# Designing an antibody against a DUF1508 domain-containing protein

The target is a DUF1508 domain-containing protein from Micrococcaceae: MAGLFELFVDAQSQFRFRLLDDRGTVMAVSSGFDDKLTAVAGIDAVRECAGTGLVTDLSDPTPDADGTDLSDAPNDGLRHRS

The starting antibody Fv, numbered sequentially along each chain: VH: QVQLQQPGTDLVKPGASVKLSCKASGYTLTSDAIHWVKQRPGQGLEWIGNINENKELQNQNEKFKNKATLTVDKSSSTAYMHLSSLTSEDSAVYYCAIIRKDFAYWGQGTTLTVSS VL: DIVMTQSQKFMSTSVGDRVSVTCKASQNVGDEVAWYQQKPGQSPKALIYSASTRFSGVPDRFTGSGSGTDFTLTISDVQSEDLTEYFCEQLLIAPYTFGGGTKLEIK

All structures and binding effects here are computer predictions, not measurements.

## 1. What does heavy-chain Q58L do?

Q58, in CDR-H2, has no lasting contact with the target. The calculation disfavors the replacement, and the starting design remains the parent. The variant has no reliable binding pose, so contacts cannot explain the result.

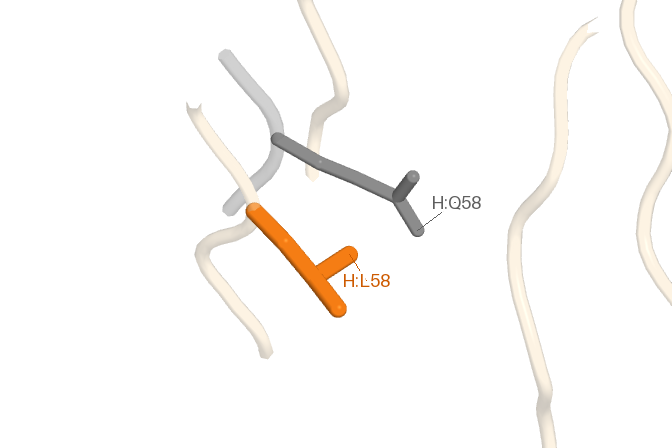
Heavy-chain Q58L, with the old side chain gray and the new one orange; target residues, blue in these close-ups, are too distant to appear. Only one of the repeated predictions is pictured each time, with dashes for its possible hydrogen bonds; the discussion ignores those that don't recur across predictions.

## 2. How does light-chain Y96R fare?

Y96, in CDR-L3, rests against target A11 and hydrogen-bonds to its backbone. This variant is disfavored and dropped. No dependable pose emerges, perhaps because a charged arginine is a poor partner for alanine's methyl group.

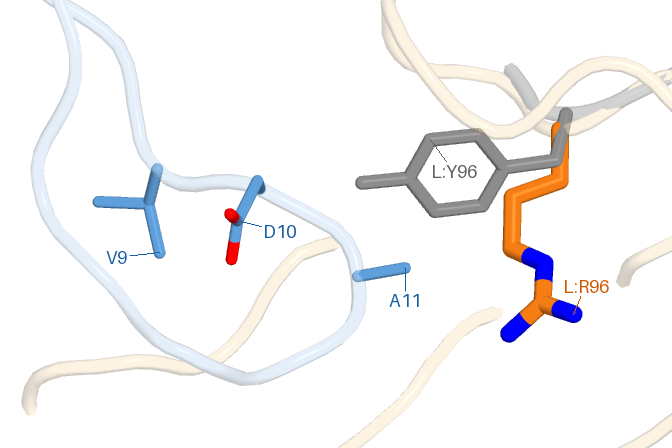
Light-chain Y96R laid onto the parent's pose, beside target V9, D10 and A11.

## 3. What happens with heavy-chain R100G?

R100, in CDR-H3, only grazes target Q12. The calculation strongly favors this variant, which becomes the parent.

The pose shifts, and the G100 backbone hydrogen-bonds to Q12. Light-chain Q27 gains a hydrogen bond to target R18, which light-chain I93 leaves. Light-chain E32 settles against target R16, though also near the like-charged D10. Shedding a bulky side chain probably lets the loop's backbone approach the target.

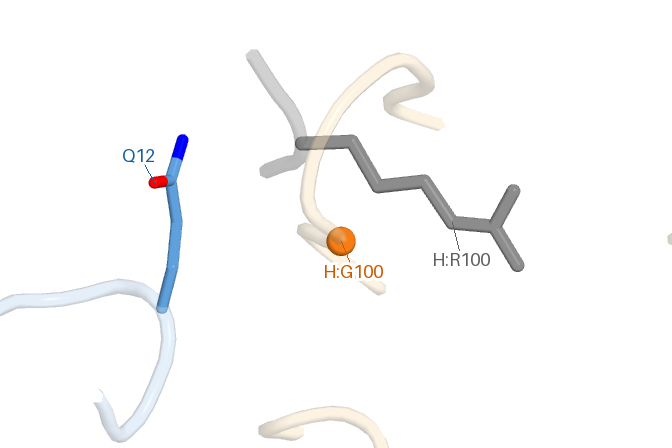
Heavy-chain R100G beside target Q12.

## 4. What about heavy-chain N52F/I99F with light-chain L92K?

Heavy-chain N52 contacts and hydrogen-bonds to target S13, while I99 brushes A11 and Q12. Light-chain L92 sits against target F8, R16 and V29. The combination is strongly disfavored, so the parent stays.

The model finds no convincing pose. Phenylalanine cannot make N52's side-chain hydrogen bond, and lysine brings positive charge near R16, but no replacement can be singled out.

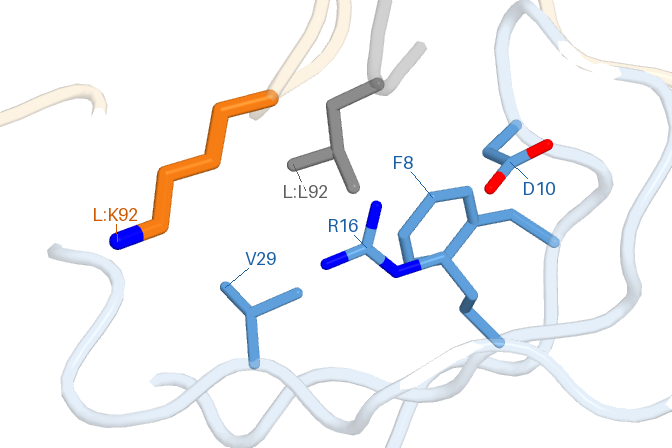
Light-chain L92K with target F8, D10, R16 and V29.

## 5. How do heavy-chain H35I/G100H and light-chain Y96W combine?

Heavy-chain H35 touches target A11 and hydrogen-bonds to its backbone, and G100 bonds to Q12. Light-chain Y96 now bonds to the backbone of target V9, D10 and A11, lying against the last two. The calculation strongly disfavors the set, and none of it is kept.

I35 and H100 make no stable contact, while W96 keeps only the packing. In a shifted pose, heavy-chain N50 and N59 find target backbone, but light-chain Q27 loses R18. The new bonds apparently cannot make up for the combined losses.

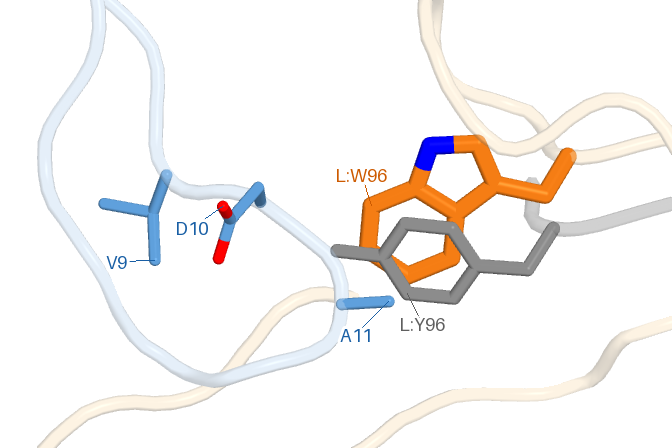
Light-chain Y96W beside target V9, D10 and A11.

## 6. Where does light-chain L91G lead?

L91, in CDR-L3, nestles against target A11 and shares a backbone-to-backbone hydrogen bond with it. The variant is heavily disfavored, and leucine stays.

Glycine preserves the bond but loses the packing. Heavy-chain K101 reaches target Q14, yet light-chain Q27 and N28 lose target R18 and V26. The leucine likely both covers A11 and steadies the light chain's position.

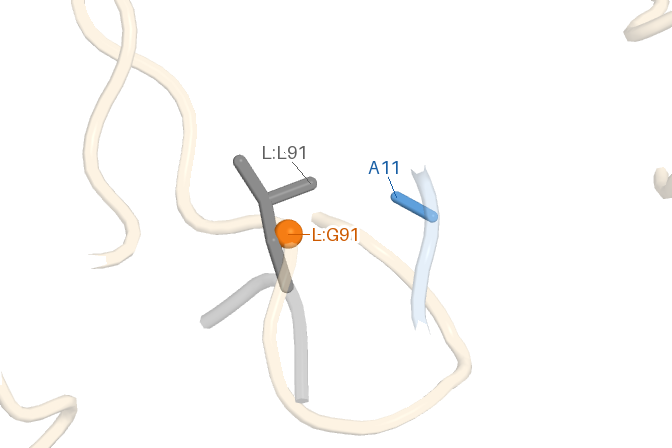
Light-chain L91G next to target A11.

## 7. Does heavy-chain A104M make a difference?

A104, in CDR-H3, makes no persistent target contact. The replacement is favored by the calculation and joins R100G in the parent. Methionine makes no such contact either, so the interface does not explain the gain.

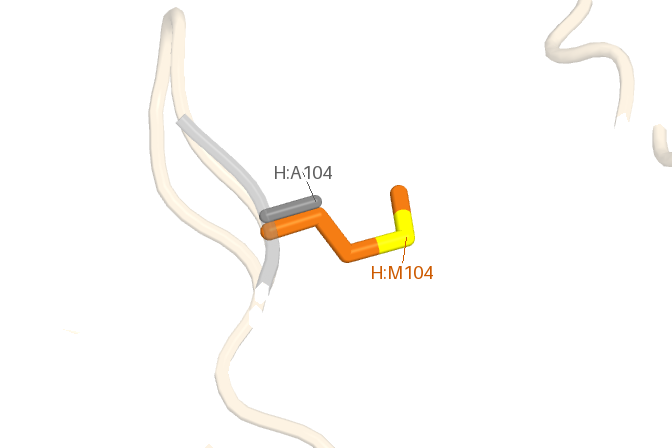
Heavy-chain A104M, with no target residue close enough to draw.

## 8. What comes of heavy-chain N52T with light-chain I93L/Y96S?

Heavy-chain N52 hydrogen-bonds to target S13. Light-chain I93 leans on target F8, and Y96 engages V9 through A11. Strongly disfavored by the calculation, this variant is set aside.

L93 still meets F8, but T52 and S96 scarcely reach S13 and A11. Heavy-chain N50 and N59 form new hydrogen bonds, while heavy-chain H35 loses A11 and light-chain Q27 loses R18. The smaller side chains may leave the target's loop poorly supported, though their effects cannot be separated.

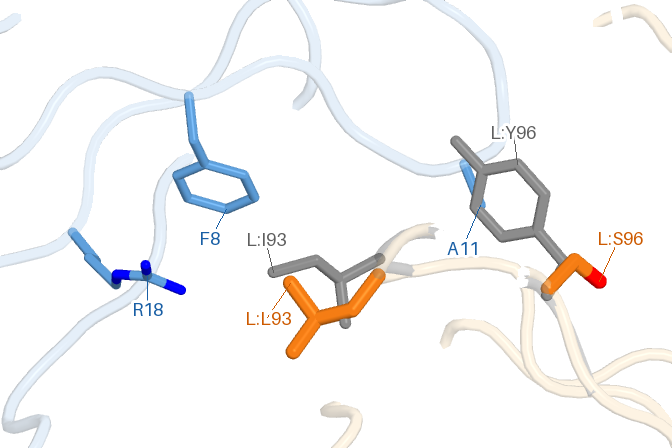
Light-chain Y96S/I93L with target F8, A11 and R18, the old binder laid onto the new pose.

## 9. What does heavy-chain N54S change?

N54, in CDR-H2, has no regular contact with the target. The calculation is essentially indifferent, and the parent stands. Serine also stays clear, so this polar swap has little to alter.

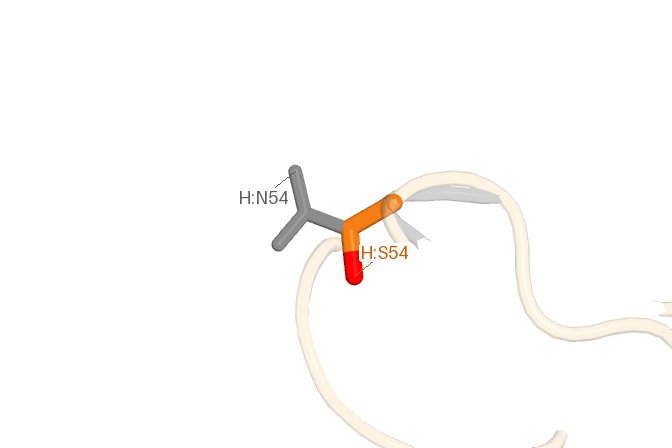
Heavy-chain N54S, with no target residue in drawing range.

## 10. And heavy-chain E56S?

Nearby E56 has no sustained target contact either. The variant comes out about level with the parent and is not adopted. Serine adds no contact, and the lost negative charge seems unimportant.

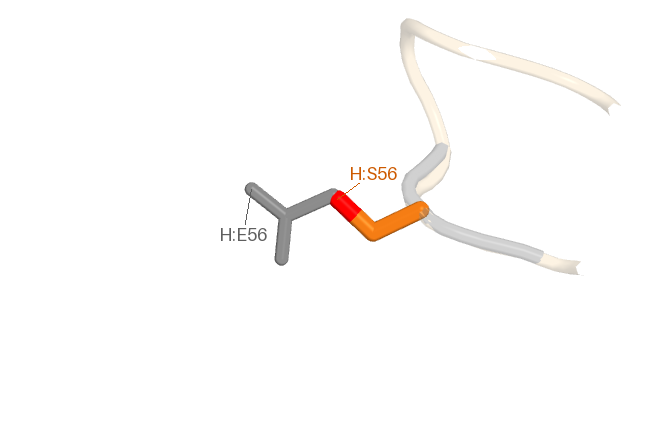
Heavy-chain E56S, with no target residue near enough to show.

## 11. How does heavy-chain L57D/I99L with light-chain G30A compare?

Heavy-chain L57 lies against target V9, S13 and F15, and I99 against Q12. Light-chain G30 just skims target V29. This combination is disfavored, leaving the parent unchanged.

A30 gains packing on V29, and heavy-chain K55 on S13, but D57 and L99 make only glancing contacts. Aspartate near hydrophobic V9 and acidic D10 is a plausible cost, although it is not tested alone.

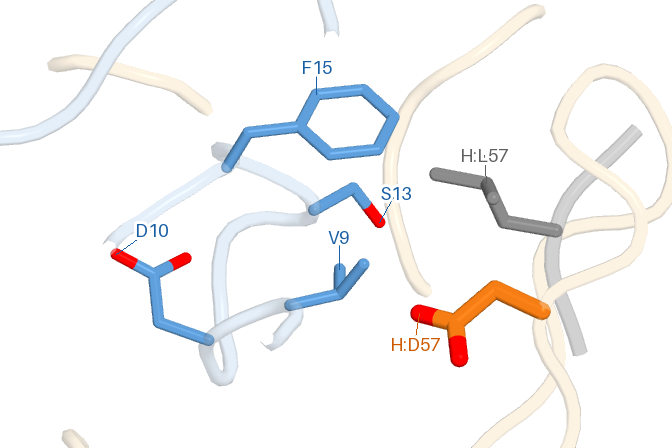
Heavy-chain L57D with target V9, D10, S13 and F15.

## 12. What follows from light-chain Y96M?

Y96 both hydrogen-bonds to the target backbone at V9 through A11 and covers D10 and A11. The calculation neither favors nor disfavors methionine, so tyrosine stays. M96 keeps the packing without the bonds, suggesting that a well-fitting nonpolar surface matters more here than the hydroxyl.

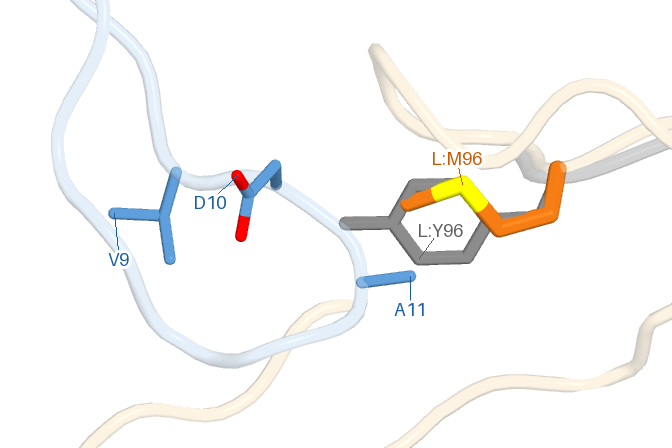
Light-chain Y96M beside target V9, D10 and A11.

## 13. What is the effect of light-chain G30F?

G30, in CDR-L1, sits at the edge of contact with target V29. The replacement is strongly disfavored and goes no further.

The ring spreads over target V26, A28 and V29, and heavy-chain K55 meets S13. However, light-chain N28 loses V26 and Q27 loses R18. Even with light-chain E32 no longer near D10, phenylalanine seems too bulky, displacing its neighbors' contacts.

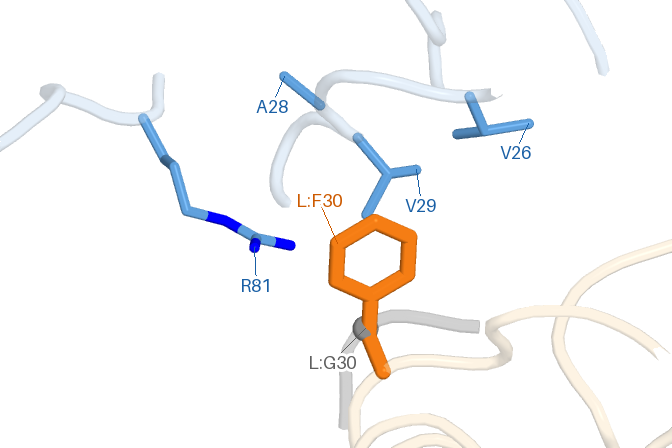
Light-chain G30F with target V26, A28, V29 and R81.

## 14. How does heavy-chain N54S fare with light-chain G30V/Y96F?

Heavy-chain N54 stays off the target, light-chain G30 grazes V29, and Y96 contacts V9 through A11. The calculation favors this variant, and all three replacements enter the parent.

S54 remains out of contact. V30 fits against V29 without disturbing Q27 or N28, and F96 covers D10 and A11 without hydrogen bonds. Light-chain E32 also loses its like-charge encounter with D10. Since N54S alone changes little, the light-chain pair probably supplies the gain, but neither member is isolated.

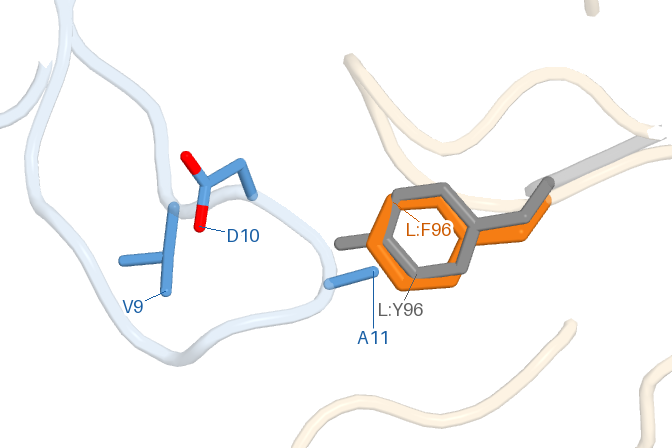
Light-chain Y96F beside target V9, D10 and A11.

## 15. What does heavy-chain I99V do?

I99, in CDR-H3, lightly touches target A11 and Q12. The calculation sees little difference, and the parent is retained. Valine makes the same faint contacts, so isoleucine's extra carbon appears to contribute little.

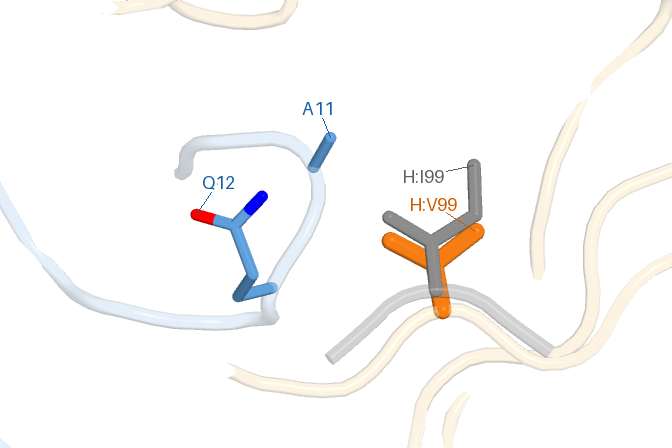
Heavy-chain I99V near target A11 and Q12.

## What does this target want from a binder?

The best design is variant 14, carrying heavy-chain N54S/R100G/A104M and light-chain G30V/Y96F: VH: QVQLQQPGTDLVKPGASVKLSCKASGYTLTSDAIHWVKQRPGQGLEWIGNINESKELQNQNEKFKNKATLTVDKSSSTAYMHLSSLTSEDSAVYYCAIIGKDFMYWGQGTTLTVSS VL: DIVMTQSQKFMSTSVGDRVSVTCKASQNVVDEVAWYQQKPGQSPKALIYSASTRFSGVPDRFTGSGSGTDFTLTISDVQSEDLTEYFCEQLLIAPFTFGGGTKLEIK

The calculation strongly favors it over the start and models its interface with confidence.

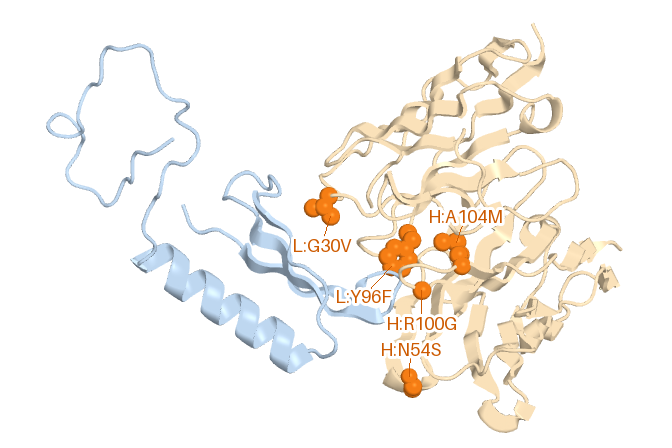
The final complex, with the target pale blue, the binder pale orange and side chains that differ from the start as orange spheres.

The predictions favor a close fit around the target's A11 loop. Light-chain L91 and an uncharged, hydrophobic side chain at 96, such as phenylalanine, cover A11, while heavy-chain H35 and the L91 backbone hydrogen-bond to it. Polar heavy-chain N52 and K55 engage S13. Glycine is preferred to arginine at heavy-chain 100, and methionine to alanine at 104, the latter for reasons the contacts do not reveal.

Along the target's strands, the favored design uses aliphatic side chains: heavy-chain L57 on F15, light-chain L92 and I93 on F8, and light-chain L92 and V30 on V29. Light-chain E32 forms a salt bridge with R16, N28 rests on V26, and Q27 hydrogen-bonds to R18, a bond lost in several strongly disfavored variants.

On the light chain, the predictions argue against glycine at 91, arginine at 96 and phenylalanine at 30. Leucine at heavy-chain 58 is also disfavored. Charge at heavy-chain 57 or light-chain 92, and tryptophan or serine at light-chain 96, look risky too, though that evidence comes only from combined replacements.